Side-chain edits in a minibinder against a Pseudomonadota toxin

The target is a toxin from Pseudomonadota: MTIWRTTNRADLDIAHIYGHGERAFGIEQAERYQAGLFDAFDVLARNPHLAHERQEITPPVRIHPHGVHVIVYAVRDTGILIVRVLHGRQDWERWLS

The starting minibinder is: MSFVEKVKEELKKYKGRDAKIDFLKRKMQEFLKMPNKGPNPFESYRELFALYVKIKSLPPDEQ

Modelled complex:
């Protein structure tokens, strides 16, 4: 069974996304987006190599777009580790620098 | 009994951190897809996610 886990930092990202979504777009939209995010984690866990490794990052991670965010993850022996969930290209570019 | 209260009770049946994590992940996904989430769905989900984070921070299973 392939699984996903989150880092502590990813947990904060996920919580922030949900809270912001509720405030900006209402509870129903926030719920839909959060459910879709978890579904994406499941897809990535089943297909760990779906995204290419990013050569510009040390240690290597994979970046998969989802909605207005990007999912930053790494492949592990039993699944994947969700490292961050960042807002668009601007957020992950700052994380890299 | 609320969905969150039922989840907390059922959580006690699971041994070990990894089993509890897997259970909580399923319950969060179930909650988000439920058609009727009760009177405070935002706070209910926040409680579930906080519980998941708390369990995830425990030492790995030693079964």
């Amino acid at each position: 069974m392939t699984i996903w886990r989150t880092t502590n930092r990813a947990d904060l990202d996920i919580a922030h996304i949900y809270g912001h979504g509720e405030r900006a777009f209402g509870i129903e939209q926030a719920e839909r987006y959060q459910a879709g995010l978890f579904d994406a984690f499941d897809v990535l866990a089943r297909n760990p190599h779906l995204a290419h490794e990013r050569q510009e990052i040390t240690p290597p991670v994979r970046i998969h777009p989802h909605g207005v965010h990007v999912i930053v993850y790494a492949v592990r022996d039993t699944g994947i580790l969700i490292v961050r969930v960042l807002h668009g290209r601007q957020d992950w570019e700052r994380w890299l620098s | 009994m609320s969905f969150v209260e039922k989840v907390k009770e059922e959580l006690k049946k699971y041994k070990g951190r990894d089993a509890k994590i897997d259970f909580l992940k399923r319950k969060m996904q179930e909650f988000l897809k439920m058609p009727n989430k009760g009177p405070n769905p935002f706070e209910s989900y926040r409680e579930l996610f906080a519980l998941y984070v708390k369990i995830k921070s425990l030492p790995p299973d030693e079964q």

Every structure and every judgement of binding here comes from computation, with no experimental measurement behind it.

1. Against the target, L32I makes for a far worse predicted binder than the starting design. Binder Leu32, on helix 2, rests against target Glu31, Gln34, Ala35 and Phe38. With isoleucine, the binder cannot be placed reliably. Branching next to the backbone may fit this patch poorly and favor the helix less. The starting design remains the template, the best design so far and the basis for the next mutant.

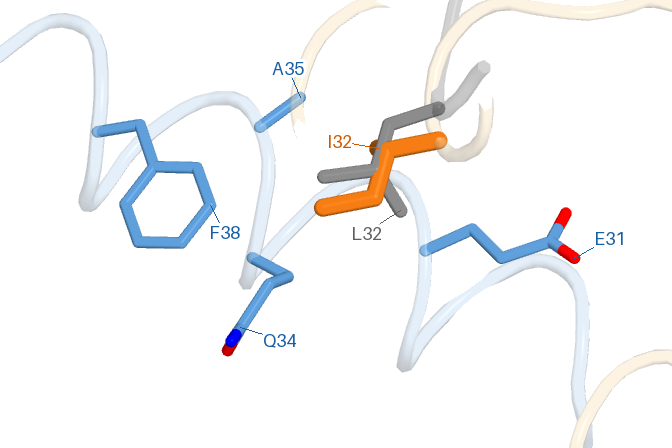
L32I beside target Glu31, Gln34, Ala35 and Phe38, with the old side chain gray, the new one orange and target residues blue. Throughout, dashed lines are the polar contacts of just the one model drawn; the discussion ignores those that don't recur across predictions.

2. The predicted outcome of K37G is a loss of binding. Lys37, in a binder loop, lies against target Glu31 and forms a salt bridge with it. The mutant's bound position is uncertain, but glycine has no side chain to supply either contact and may also loosen the loop. The template keeps Lys37.

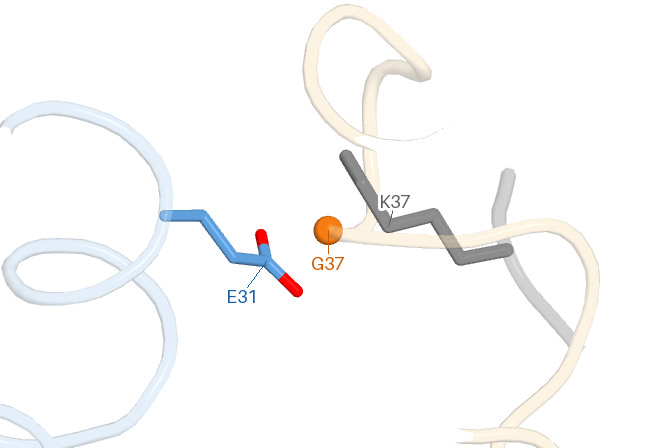
K37G near target Glu31, with the mutant laid onto the template's pose.

3. The expectation is that Y45F greatly strengthens binding. On binder helix 3, Tyr45 sits among target Tyr18, Gln34 and Phe38 and hydrogen-bonds to that glutamine. Phenylalanine keeps the packing and gives up the bond. Plausibly, removing the hydroxyl from water costs more than its hydrogen bond repays. This mutant becomes the template.

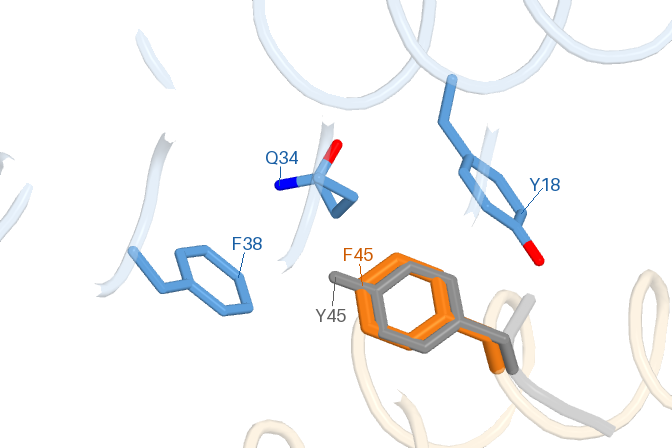
Y45F among target Tyr18, Gln34 and Phe38.

4. Consider Q29R. Relative to the template, predicted affinity is lowered. Gln29, on binder helix 2, touches target Phe38 and hydrogen-bonds to target Asp42. Arginine still meets Phe38, bonds to its backbone, and forms salt bridges with target Asp39 and Asp42. Elsewhere, binder Lys33 and Phe49 lose their packing against target Ala35 and Phe38, respectively. Added polar contacts thus guarantee no gain, and the edit is dropped.

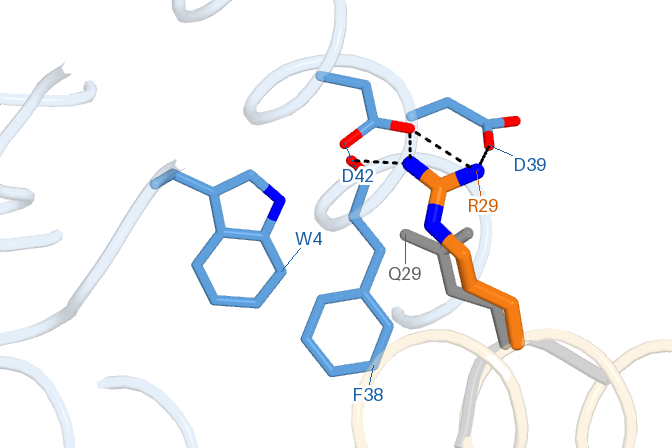
Q29R with target Trp4, Phe38, Asp39 and Asp42.

5. Were the binder to take on Q29K, the modelled result would be improved binding. Lysine preserves the contact with target Phe38 and replaces the hydrogen bond to target Asp42 with a salt bridge. The packing lost with arginine is lost here too, as is the bridge from binder Lys33 to target Asp39, so that packing alone cannot explain arginine's result. Lysine's slimmer tip may simply fit better. Q29K joins the template.

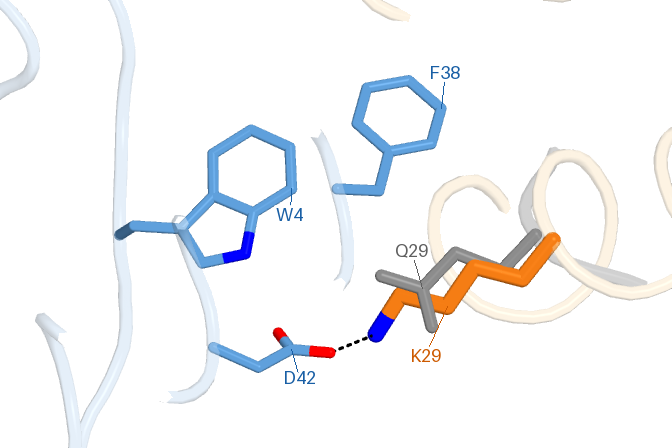
Q29K with target Trp4, Phe38 and Asp42.

6. K37F makes for a much poorer binder in the prediction. Phenylalanine in the binder's loop still leans on target Glu31 but cannot form lysine's salt bridge. Together with the glycine mutant, this suggests that the position needs charge as well as packing. The template is unchanged.

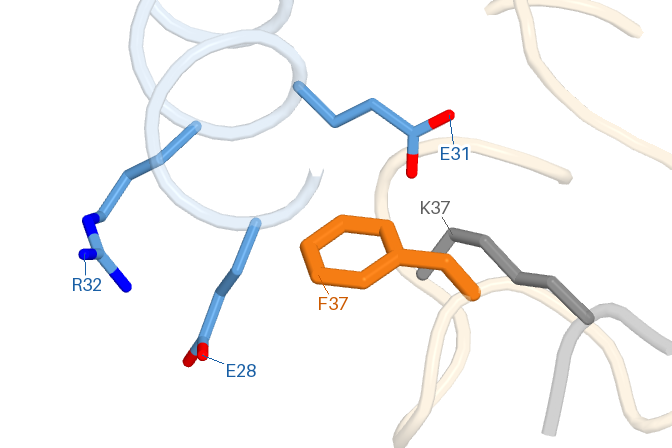
K37F near target Glu28, Glu31 and Arg32.

7. The computed outcome of Y52L is a large loss of binding. Tyr52, on binder helix 3, hydrogen-bonds to both the backbone and the side chain of target Thr6. Leucine is shorter and lacks a hydroxyl, and no dependable complex emerges. Unlike the hydroxyl at binder position 45, this one may be useful, though the edit removes the ring too. Tyr52 stays.

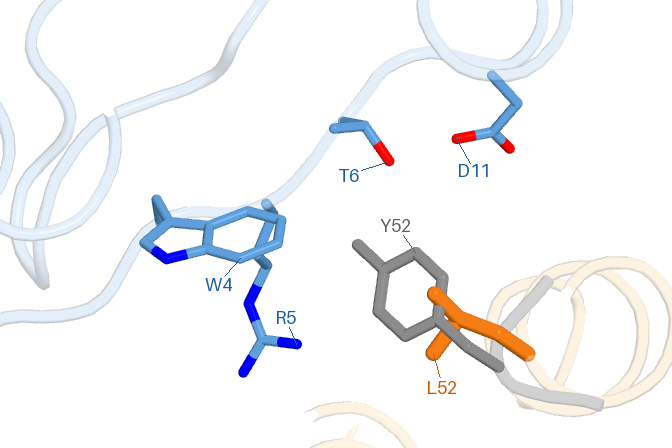
Y52L with target Trp4, Arg5, Thr6 and Asp11.

8. K29N+K37N is expected to weaken binding. Binder Asn29 gives up lysine's contacts with target Phe38 and Asp42 and only grazes target Ala35 and Asp39. In the loop, binder Asn37 offers target Glu31 a hydrogen bond in place of packing and a salt bridge. Binder Lys33 and Phe49 regain their earlier contacts, apparently without making up the difference. Either edit could be responsible, and neither is kept.

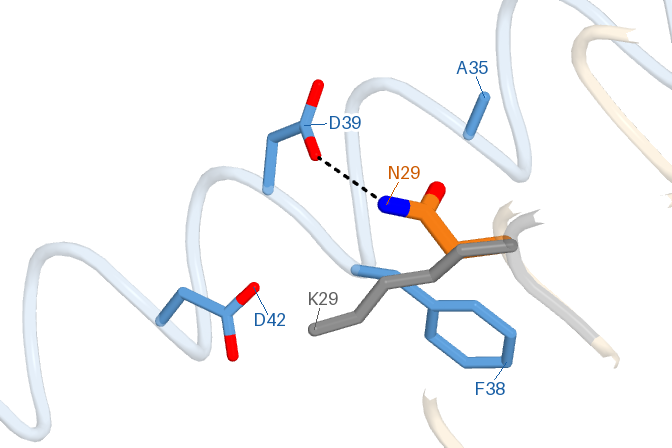
K29N with target Ala35, Phe38, Asp39 and Asp42.

9. Consider K29F. Computed affinity falls far below the template's. The ring spreads over target Ala35, Phe38 and Asp39, but the salt bridge to target Asp42 is gone. A bulky nonpolar group probably suits this acidic edge poorly, whereas lysine offers both a hydrocarbon stem and a charged tip. The template retains Lys29.

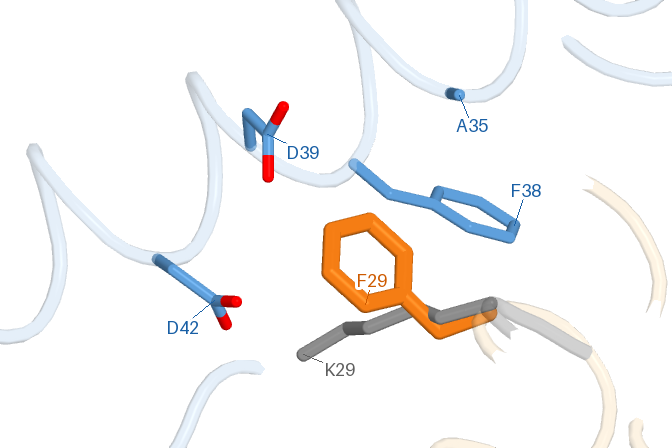
K29F beside target Ala35, Phe38, Asp39 and Asp42.

10. Were the binder to take on P41I, a severe loss of binding would be predicted. Pro41, early in binder helix 3, touches target Ile27, while the mutant has no trustworthy bound arrangement. Since isoleucine is also nonpolar, proline's value may lie in its compact shape or its restraint on the backbone. Pro41 is kept.

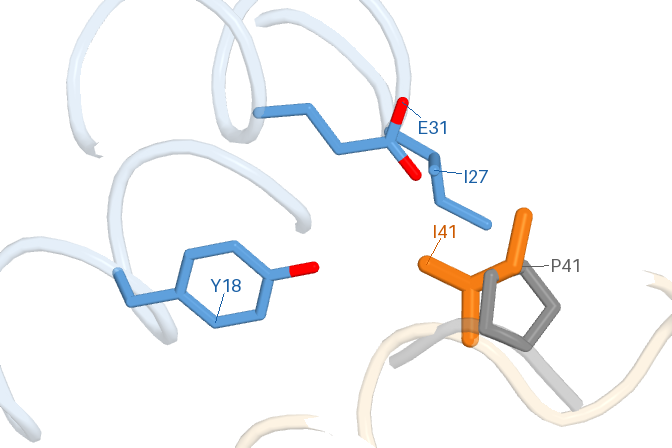
P41I near target Tyr18, Ile27 and Glu31.

11. Against the target, K56N makes for a better predicted binder. Lys56, on binder helix 3, lies against target Thr6, bonds to its backbone and forms a salt bridge with target Asp11. Asparagine keeps the backbone bond and hydrogen-bonds to both side chains. Binder Phe49 and Ser57 gain contacts with target Ala15 and Asn8, respectively, while binder Tyr52 loses its bond to the target backbone. A short amide may match this polar site more closely. K56N enters the template.

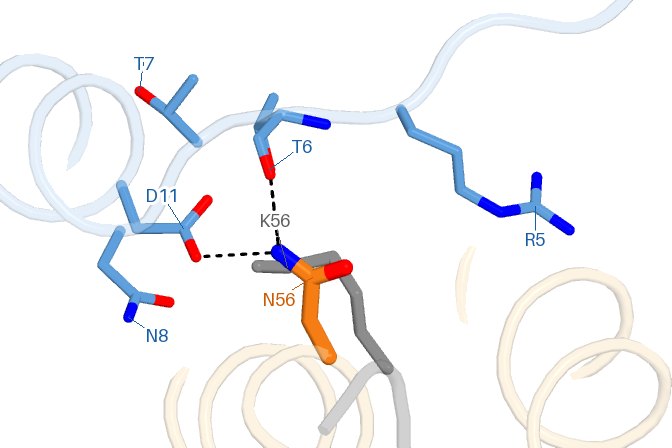
K56N with target Arg5, Thr6, Thr7, Asn8 and Asp11.

12. The modelled outcome of K33R is no real change in binding. In this template, neither lysine nor arginine at this helix 2 position holds a lasting contact with the target, and the charge is conserved. The salt bridge from binder Asp22 to target Arg5 disappears at no evident cost. The edit is not carried forward.

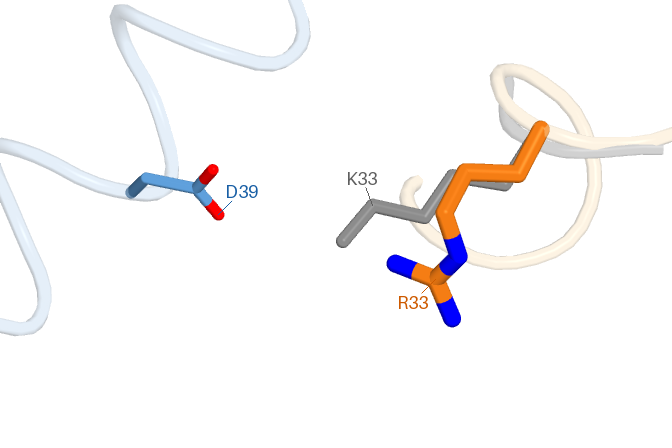
K33R near target Asp39.

13. The expectation is that S57A leaves binding about the same. Alanine on binder helix 3 removes serine's hydrogen bond to target Asn8. Binder Asp22 and Asn56 lose their links to target Arg5 and Asp11, respectively, while binder Tyr52 regains its bond to the backbone of target Thr6. These shifts may be minor or may cancel. The template stands.

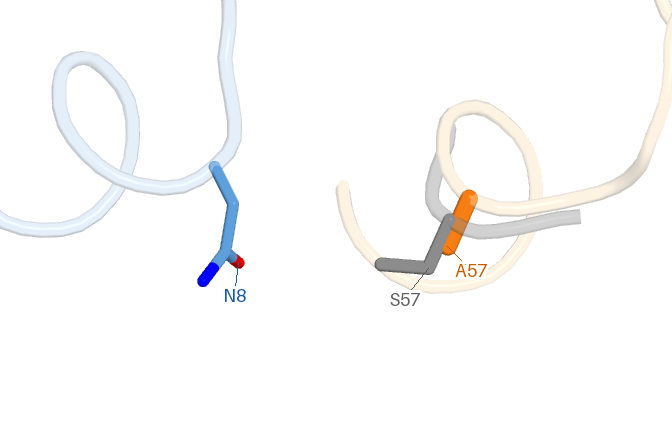
S57A beside target Asn8.

14. Consider S57L. Predicted affinity is neither appreciably raised nor lowered. Leucine merely brushes target Asn8, where serine makes a hydrogen bond. With both a small and a large nonpolar replacement tolerated, that bond appears to contribute little. Ser57 remains in the template.

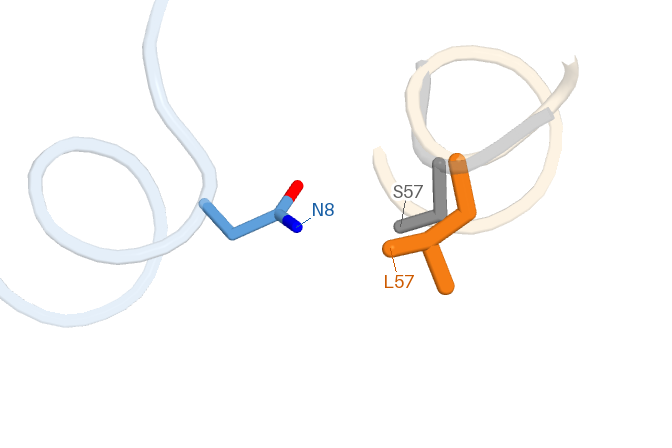
S57L beside target Asn8.

15. Were the binder to take on R46M+I55A, the computed result would be better binding. Both edits lie on helix 3. Binder Met46 rests on target Tyr18 as arginine does, and position 55 has no persistent target contact before or after. Target Arg5 loses its salt bridges to binder Asp18 and Asp22 and its closeness to the like-charged binder Lys25, but gains packing from binder Arg17 and a hydrogen bond with the backbone of binder Asn56. Binder Tyr52 again bonds to the backbone of target Thr6. Methionine may suit the aromatic surface, but neither edit can be credited alone. Both pass into the template.

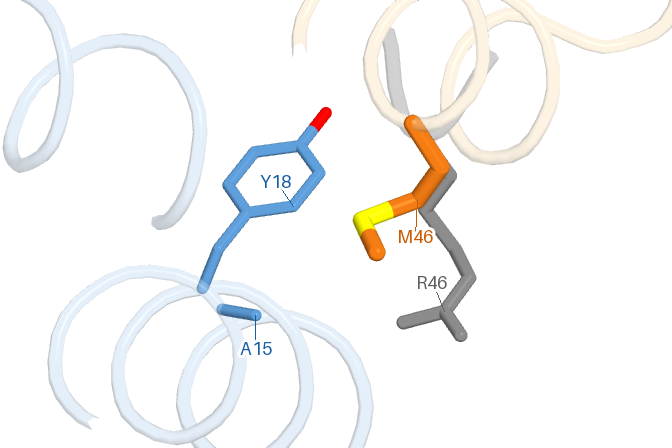
R46M with target Ala15 and Tyr18.

16. I21W+K29R makes for a far weaker binder in the model. On helix 2, binder Ile21 touches target Arg5, and tryptophan extends that contact to target Ile3. Binder Arg29 keeps lysine's contacts and adds a bond to the backbone of target Phe38 and a salt bridge to target Asp39. Binder Tyr52 loses its bond to the target backbone. Arginine's earlier showing makes it a suspect, but tryptophan's bulk may also matter, and the contacts do not settle it. Both edits are dropped.

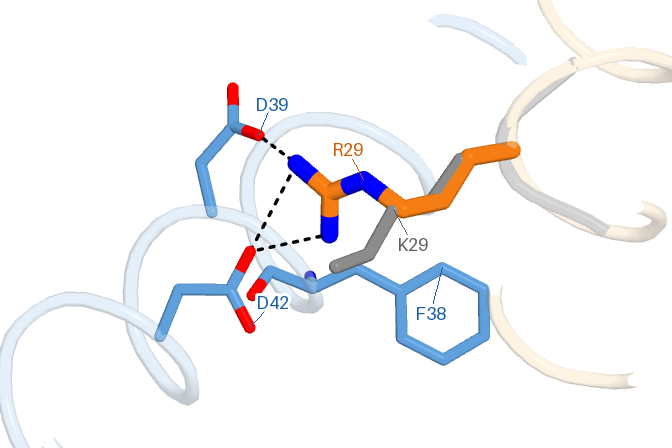
K29R with target Phe38, Asp39 and Asp42.

17. The predicted outcome of F49N is a steep loss of binding. Phe49, in the middle of binder helix 3, covers target Asp11 and Ile14. The mutant cannot be positioned with confidence, probably because a small polar amide cannot replace the ring's broad nonpolar surface. The template keeps Phe49.

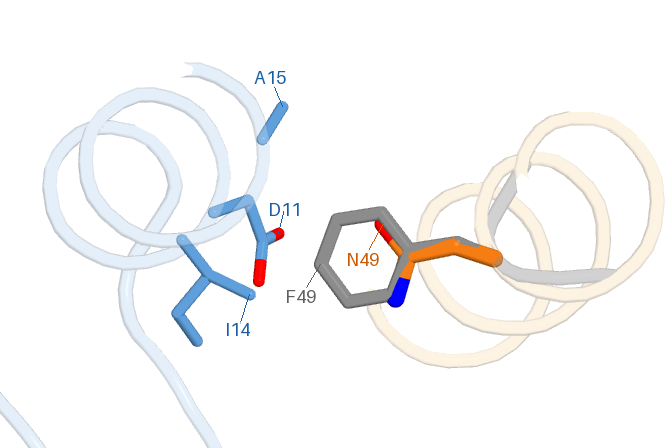
F49N near target Asp11, Ile14 and Ala15, with the mutant laid onto the template's pose.

The best design of the series carries Q29K+Y45F+R46M+I55A+K56N. Its interface is modelled with confidence, and it is predicted to bind far better than the start.

Its sequence is: MSFVEKVKEELKKYKGRDAKIDFLKRKMKEFLKMPNKGPNPFESFMELFALYVKANSLPPDEQ

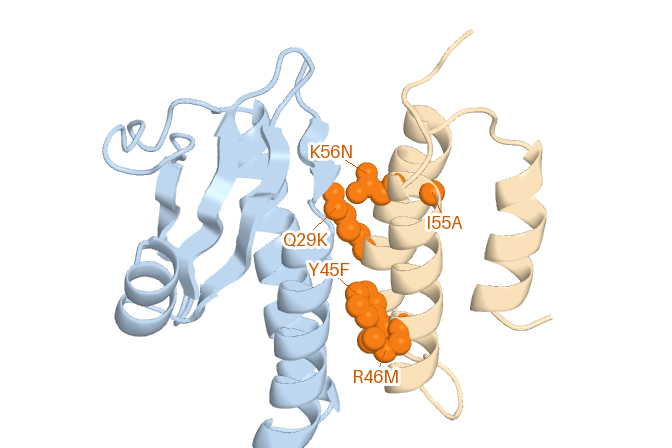
The whole final complex, with the target pale blue, the binder pale orange and side chains that differ from the start as orange spheres.

The predictions favor a binder with a nonpolar center: Leu32, Phe45 and Phe49 against the target's helical face around Ile14, Tyr18, Gln34 and Phe38, with binder Pro41 at target Ile27. Binder Met28, Phe42 and Met46 extend this surface, although their separate contributions are untested.

Around that center, they favor lysines at binder positions 29 and 37, paired with target Asp42 and Glu31, and hydrogen bonds from binder Tyr52 and Asn56 to target Thr6. Binder positions 33 and 57 tolerate the replacements tried. In the binder, the predictions argue against isoleucine at 32 or 41, a ring hydroxyl at 45, a small polar residue at 49, leucine at 52, arginine or phenylalanine at 29, and loss of the positive charge at 37.